Q: The target is a YciI family protein from an unclassified Luteococcus, possibly just one domain: MSKTYLLQYTYGDGDRMVVLEEHKAYMRELVERRVNVVAGAYGPDETPGAVFVLRAGSPDEVAALSDADPFHSGGFVAERWITEFIPMSGELVEQVKG

The starting antibody Fv is: VH: QVQLVQSGAEVKKPGASVKVSCKASGYDFTRSLTHWVRQAPGQGLEWMGRIYLYNGGTKYAPRLQDRVTMTRDTSTSTVYMELSSLRSEDTAVYYCASHHKIGLYWGQGTTVTVSS VL: DVVMTQSPLSLPVTLGQPASISCKSSQSLVNSDGYTSLNWFQQRPGQSPRRLIYQVSKRSPGVPDRFSGSGSGTDFTLKISRVEAEDVGVYYCLQYYGFLSLFGQGTRLEIK

The two are predicted to dock like this:
Amino acid sequence: MSKTYLLQYTYGDGDRMVVLEEHKAYMRELVERRVNVVAGAYGPDETPGAVFVLRAGSPDEVAALSDADPFHSGGFVAERWITEFIPMSGELVEQVKG
Amino acid sequence: QVQLVQSGAEVKKPGASVKVSCKASGYDFTRSLTHWVRQAPGQGLEWMGRIYLYNGGTKYAPRLQDRVTMTRDTSTSTVYMELSSLRSEDTAVYYCASHHKIGLYWGQGTTVTVSS
Amino acid sequence: DVVMTQSPLSLPVTLGQPASISCKSSQSLVNSDGYTSLNWFQQRPGQSPRRLIYQVSKRSPGVPDRFSGSGSGTDFTLKISRVEAEDVGVYYCLQYYGFLSLFGQGTRLEIK
Repeated sequence: MSKTYLLQYTYGDGDRMVVLEEHKAYMRELVERRVNVVAGAYGPDETPGAVFVLRAGSPDEVAALSDADPFHSGGFVAERWITEFIPMSGELVEQVKG
Repeated sequence: QVQLVQSGAEVKKPGASVKVSCKASGYDFTRSLTHWVRQAPGQGLEWMGRIYLYNGGTKYAPRLQDRVTMTRDTSTSTVYMELSSLRSEDTAVYYCASHHKIGLYWGQGTTVTVSS
Repeated sequence: DVVMTQSPLSLPVTLGQPASISCKSSQSLVNSDGYTSLNWFQQRPGQSPRRLIYQVSKRSPGVPDRFSGSGSGTDFTLKISRVEAEDVGVYYCLQYYGFLSLFGQGTRLEIK
């Protein structure tokens, strides 16, 4: 049974732009697989990072998806968090459900 | 602290294969991206491909993709580049290069000579 | 195919004088996010290459401020404000394009 998770990153000081196009291609692949619901970078005044709303069956599956992300597998992610997200209200609740 | 140490020089005949190693120390080997770059005598740098060390995922330069294989062994922190069906024009110095934090670190180079 | 072309291929310079190296791409290198991953490398005689500049204009750690990079779209420049003897070597531009890395052919800098 598919659930919804938040995957959150903070980035380190490495030049992640070296793998940016590969990361974008990976994220588009996850959209096509209906895994990547929505993703975004934190604003320019925040600590550099991102949040990904992902459909997956378990936290271990989300970790595996993150491990395969060029930003993470290339060593550019400083910290990450995986949290189950239960959509409860908002304009897009039905689109975000697993 | 970060070091990439490559295997020694090789002399090969046309048609043979060569496998160059690149041993990493001083950083998290499994979360890194390693490139291979070669340089023929008197010539410029040619990118050969790269490998993600977490899962072994590779991308090769189109000119070489039929003949090059990159692998890794996480237990020994070592990356390998194998080039098959060697020709005289494959004579070159072969470099590994890895990203770590802001830095890009290079091995010392491995000379491969292909001659009859 | 994207081709990276450097000029000049050979650059004799008098010590203490400025030097300028051009790198041109056959296609625009600005991606949809506005980033350009154009790098400059230096290879001193007998040594492995080292990165000088990344993302067009950012100096790598330990690179003297006499090195600067600029450019956009298809045209990029590496400048050395005052050439020193240790600057002898070959300079390469590199673009990360799609899944590939694309080197220019190199510019040999020599002291007159």

Where do they meet?

A: Mainly along target residues 15–25 and 67–77. Target residues have no prefix; H: and L: mark the antibody's heavy and light chains, each numbered sequentially. Every structure and binding outcome here is computed, not measured.

Q: Are H:Lys101→Ile, L:Asn31→Leu, L:Ser37→Met and L:Tyr96→Phe worth making to the starting design, our reference?

A: Probably not; predicted binding falls sharply. L:Tyr96 originally rests on Val18, while the others only graze the target. All the changes remove polar groups, but without a reliable pose the cause is unclear.

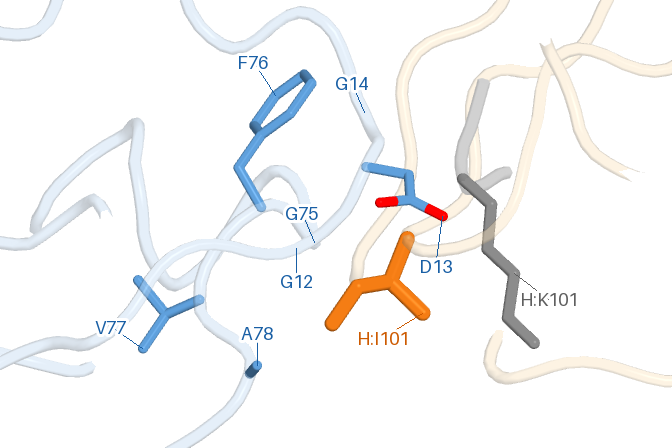
H:Lys101→Ile near Asp13, Gly14 and Gly75, with the old side chain gray, the new orange and target residues blue. These views use one predicted model apiece and draw its polar contacts as dashes; the discussion ignores those that don't recur across predictions.

Q: Evaluate H:Leu33→Met, H:His99→Arg and L:Tyr96→Pro: better, worse or equivalent?

A: Much worse, by prediction, and no dependable pose emerges. In the reference, all three positions touch Val18, and H:His99 also meets Phe76. Arginine or proline may suit this hydrophobic patch poorly.

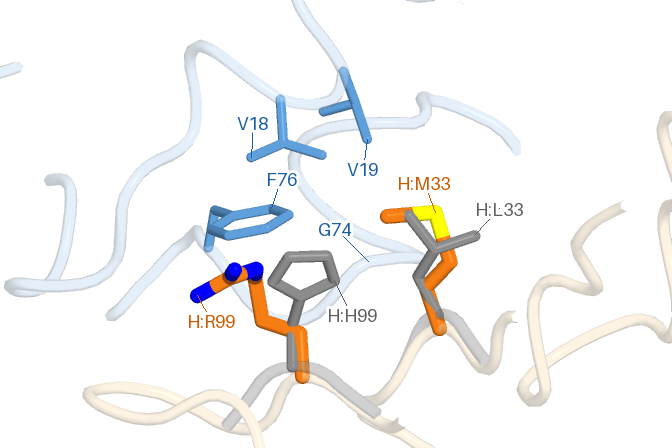
H:His99→Arg and H:Leu33→Met overlaid on the earlier pose, beside Val18, Val19, Gly74 and Phe76.

Q: Does H:Ile102→Asn outperform the reference?

A: It is predicted to, and becomes the reference. Both side chains merely brush Asp13, although a polar amide may suit that acidic neighbor better. The new contacts lie elsewhere: H:Leu33 hydrogen-bonds to Gly74 through the backbone, and H:Tyr54 reaches Ala68.

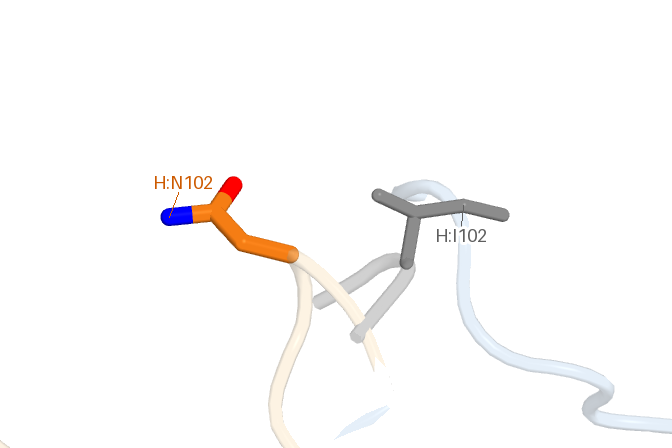
H:Ile102→Asn, with the old binder overlaid on the new pose and no target residue close enough to draw.

Q: Say whether H:Ser32→Asp, H:Tyr52→Glu, H:Lys101→His and L:Tyr96→Ala raise binding.

A: They don't; they lower it in the model. H:Glu52 bonds to Ser73 but gives up tyrosine's contacts with Val19, Glu22, Pro70 and Gly74, and its charge may be unwelcome near Glu22. H:Asp32 and H:His101 retain their backbone bonds, and L:Ala96 still touches Val18.

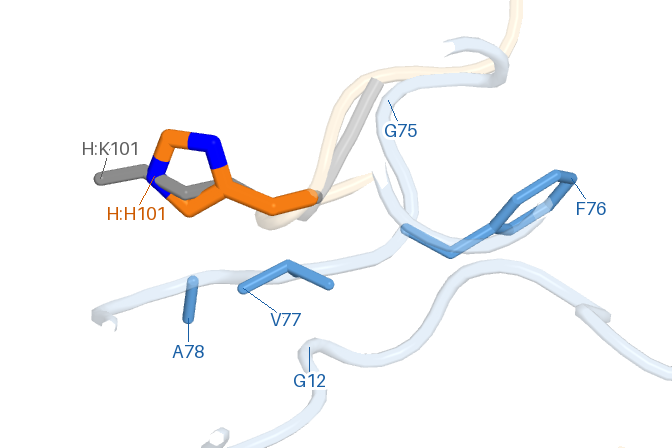
H:Lys101→His beside Gly75, Val77 and Ala78.

Q: What do H:Tyr52→Leu, H:Gly57→Ser, H:Lys101→Glu and L:Tyr35→Arg do to the interaction?

A: They are predicted to tighten it, and all carry forward. Where tyrosine leaned on Met17, L:Arg35 hydrogen-bonds to the backbone of Tyr42, Gly43, Pro44 and Glu46 and lies against Pro44 and Pro48. That may outweigh the like charge of nearby Arg16, though credit belongs to the set. H:Leu52 keeps only Pro70, H:Ser57 skims Glu22, and H:Glu101 keeps a backbone bond to Gly75 while losing Asp13.

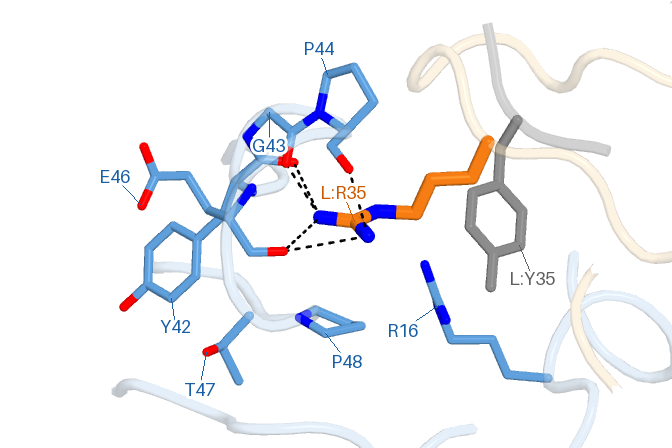
L:Tyr35→Arg near Arg16 and the Tyr42–Pro48 loop, with the old binder overlaid on the new pose.

Q: Is L:Tyr54→Arg worth it?

A: Probably not; binding is predicted to fall. This framework tyrosine sits against Asp13, and arginine adds a salt bridge there. However, H:Leu33 loses Phe76, and H:His99 loses Gly14 and its bond to Gly75. The charge pair apparently does not compensate.

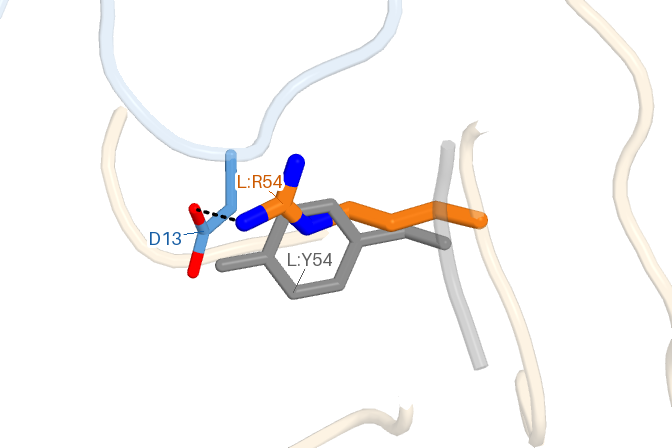
L:Tyr54→Arg beside Asp13.

Q: Evaluate L:Tyr54→Phe.

A: Equivalent in the model, so the reference stays. The ring still meets Asp13, suggesting the hydroxyl is dispensable. H:His99 loses the same contacts as with arginine, so those losses alone cannot explain that decline.

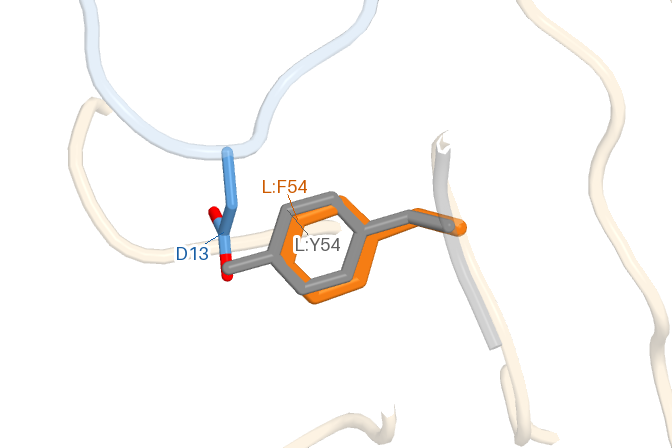
L:Tyr54→Phe beside Asp13.

Q: Would L:Arg35→Lys beat the reference?

A: No, it is predicted to underperform. Lysine remains near Arg16 but abandons the Tyr42–Pro48 loop for Met17. Positive charge seems insufficient; arginine's broad guanidinium group can bond to several backbone carbonyls at once.

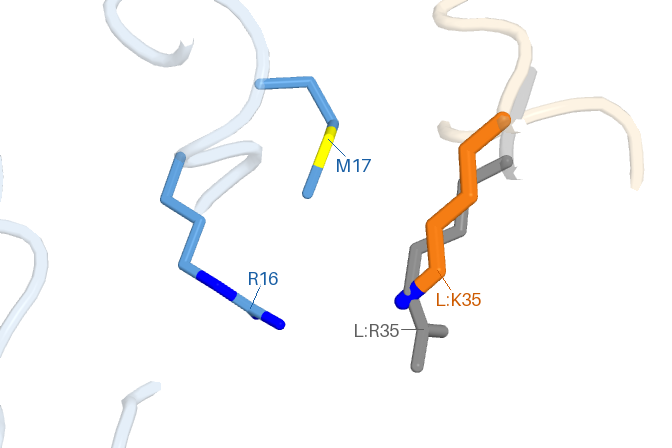
L:Arg35→Lys near Arg16 and Met17, with the old binder overlaid on the new pose.

Q: Say whether L:Phe99→Gly raises binding.

A: It doesn't; predicted binding is flat, and the reference stands. This CDR-L3 ring only grazes Val18 in the current pose, so glycine, with no lasting contact, probably sacrifices little.

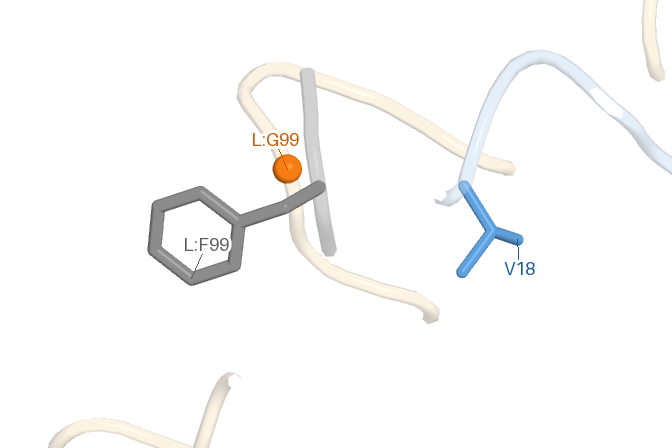
L:Phe99→Gly beside Val18.

Q: What do H:Arg50→Thr, H:Tyr54→Ala, L:Asp33→Arg and L:Lys58→Tyr do to the interaction?

A: They loosen it greatly in the prediction, leaving no trustworthy pose. The changes remove H:Arg50's salt bridge to Glu22, L:Asp33's to Arg16, and H:Tyr54's packing against Asp67, Ala68 and Ser73. L:Lys58 hardly contacts Pro48. Reversing the charge facing Arg16 is one plausible cause among several.

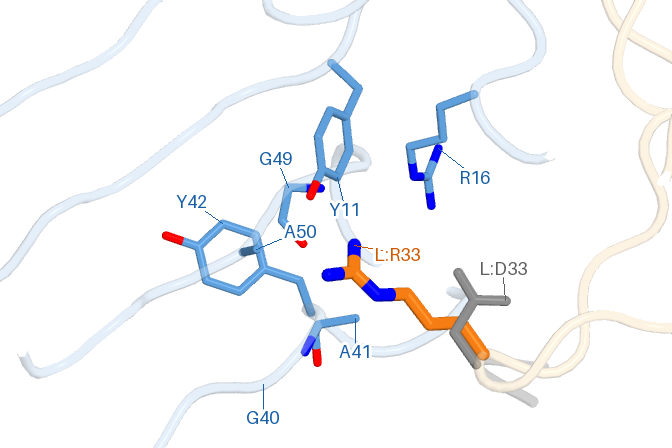
L:Asp33→Arg overlaid on the earlier pose, near Arg16, Ala41 and Tyr42.

Q: Are H:Ser32→Asn, H:Tyr54→Leu, H:Glu101→Asp and L:Ser37→Asp worthwhile?

A: Probably not; weaker binding is expected. H:Asn32 preserves the backbone bond to Ser73, but H:Leu54 loses Asp67 and Ala68, and H:Asp101 loses its bond to Gly75. L:Asp37 replaces a hydrogen bond to Asp15 with a like charge. Any of these could contribute.

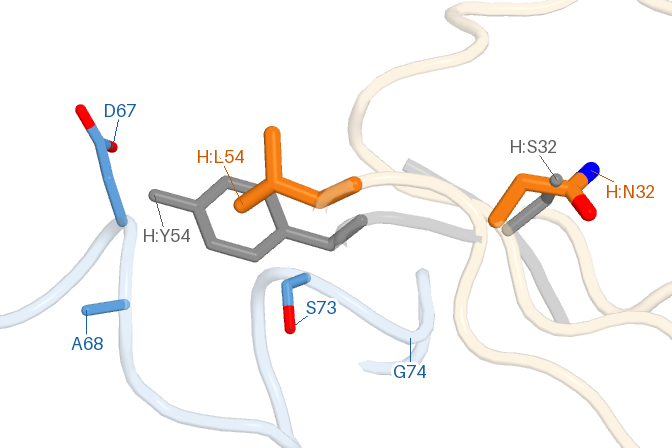
H:Tyr54→Leu and H:Ser32→Asn beside Asp67, Ala68, Ser73 and Gly74.

Q: Evaluate L:Asp33→Glu, L:Pro61→Ala and L:Phe99→Glu.

A: A better binder by prediction, and the new reference. The longer L:Glu33 keeps the Arg16 salt bridge and reaches Ala41. Unlike the loosely placed ring, L:Glu99 contacts Val18, Val19 and Glu21 and hydrogen-bonds to the backbone of Leu20 and Glu21. Carboxylates suit the exposed amides near a helix's start, which may help here. Position L:61 makes no lasting contact either way, and no change is tested alone.

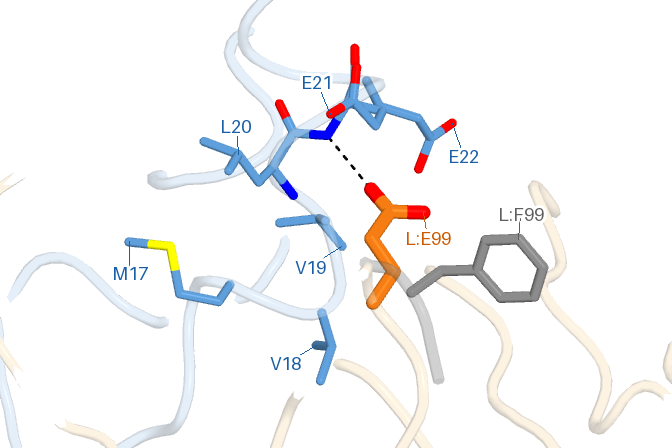
L:Phe99→Glu beside target residues Met17 to Glu22.

Q: Do H:Leu52→Asp, H:Asn102→Ile, L:Glu33→Asp and L:Arg35→Tyr outperform the reference?

A: No, they are predicted to fall far short. L:Tyr35 leaves the loop for Met17, L:Asp33 pairs with Lys24 instead of Arg16, and H:Ile102 loses asparagine's bond to the Asp13 backbone. H:Asp52 trades Pro70 for a bond to Ser73. The new contacts seem poor substitutes.

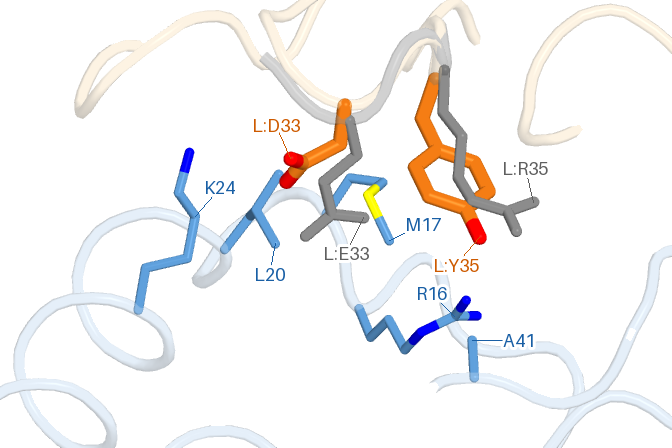
L:Arg35→Tyr and L:Glu33→Asp near Arg16, Met17 and Lys24, with the old binder overlaid on the new pose.

Q: Say whether L:Arg35→Leu raises binding.

A: It doesn't; modelled binding drops. Leucine's side chain cannot hydrogen-bond to the loop and settles on Met17, as lysine and tyrosine do. Losing proximity to Arg16's charge apparently cannot offset losing the loop.

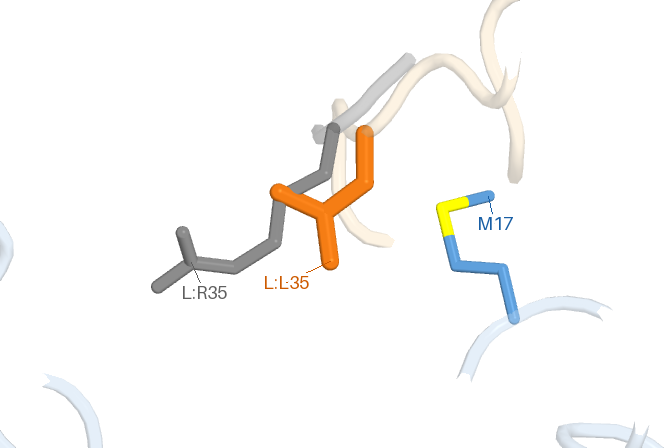
L:Arg35→Leu beside Met17, with the old binder overlaid on the new pose.

Q: What does L:Glu33→Leu do to the interaction?

A: It loosens it greatly, by prediction. The Arg16 salt bridge and close contact with Ala41 give way to glancing touches on Ala41 and Pro44. This isolated change suggests the acidic group matters considerably.

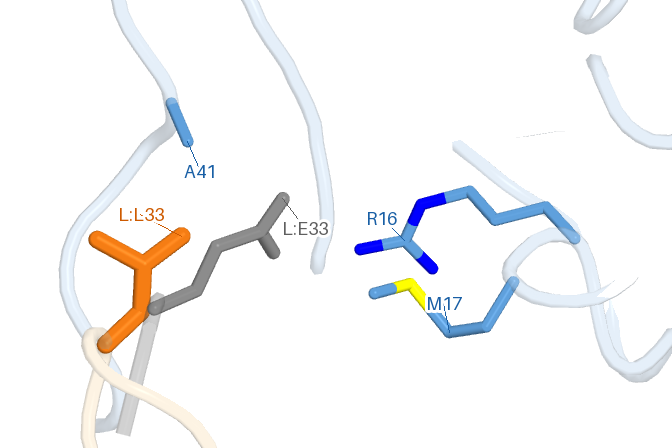
L:Glu33→Leu near Arg16, Met17 and Ala41.

Q: Which design is best overall?

A: The one completed by L:Asp33→Glu, L:Pro61→Ala and L:Phe99→Glu, also carrying H:Tyr52→Leu, H:Gly57→Ser, H:Lys101→Glu, H:Ile102→Asn and L:Tyr35→Arg. It is predicted to bind far better than the start, with moderate confidence in its interface: VH: QVQLVQSGAEVKKPGASVKVSCKASGYDFTRSLTHWVRQAPGQGLEWMGRILLYNGSTKYAPRLQDRVTMTRDTSTSTVYMELSSLRSEDTAVYYCASHHENGLYWGQGTTVTVSS VL: DVVMTQSPLSLPVTLGQPASISCKSSQSLVNSEGRTSLNWFQQRPGQSPRRLIYQVSKRSAGVPDRFSGSGSGTDFTLKISRVEAEDVGVYYCLQYYGELSLFGQGTRLEIK

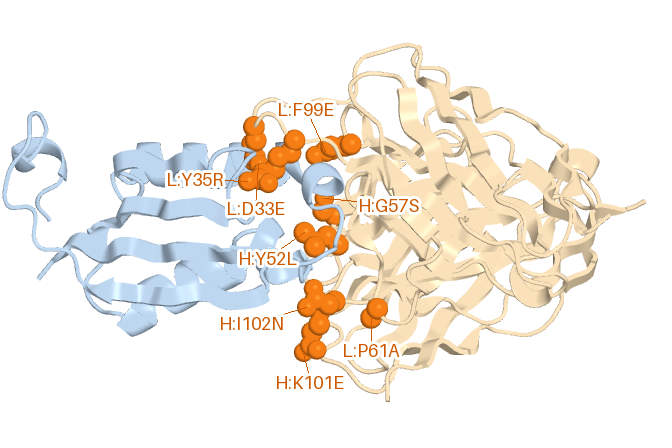
The final complex, with the target pale blue, the binder pale orange and side chains differing from the start as orange spheres.

Q: What does this target want from a binder?

A: The predictions most clearly favor an acid at L:33 facing Arg16, arginine at L:35 gripping the Tyr42–Pro48 backbone, asparagine over isoleucine at H:102, and an aromatic ring at L:54 against Asp13.

With less direct support, they favor L:Glu99 at the Leu20–Glu21 backbone, H:Arg50 paired with Glu22, H:Leu52 on Pro70 and H:Tyr54 against Asp67, Ala68 and Ser73. H:Leu33, H:His99 and L:Tyr96 cover the patch formed by Val18 and Phe76.

They disfavor leucine at L:33, lysine or leucine at L:35, and arginine at L:54 despite its salt bridge. Acids at H:52 or L:37 also look unpromising, although they appear only alongside other changes.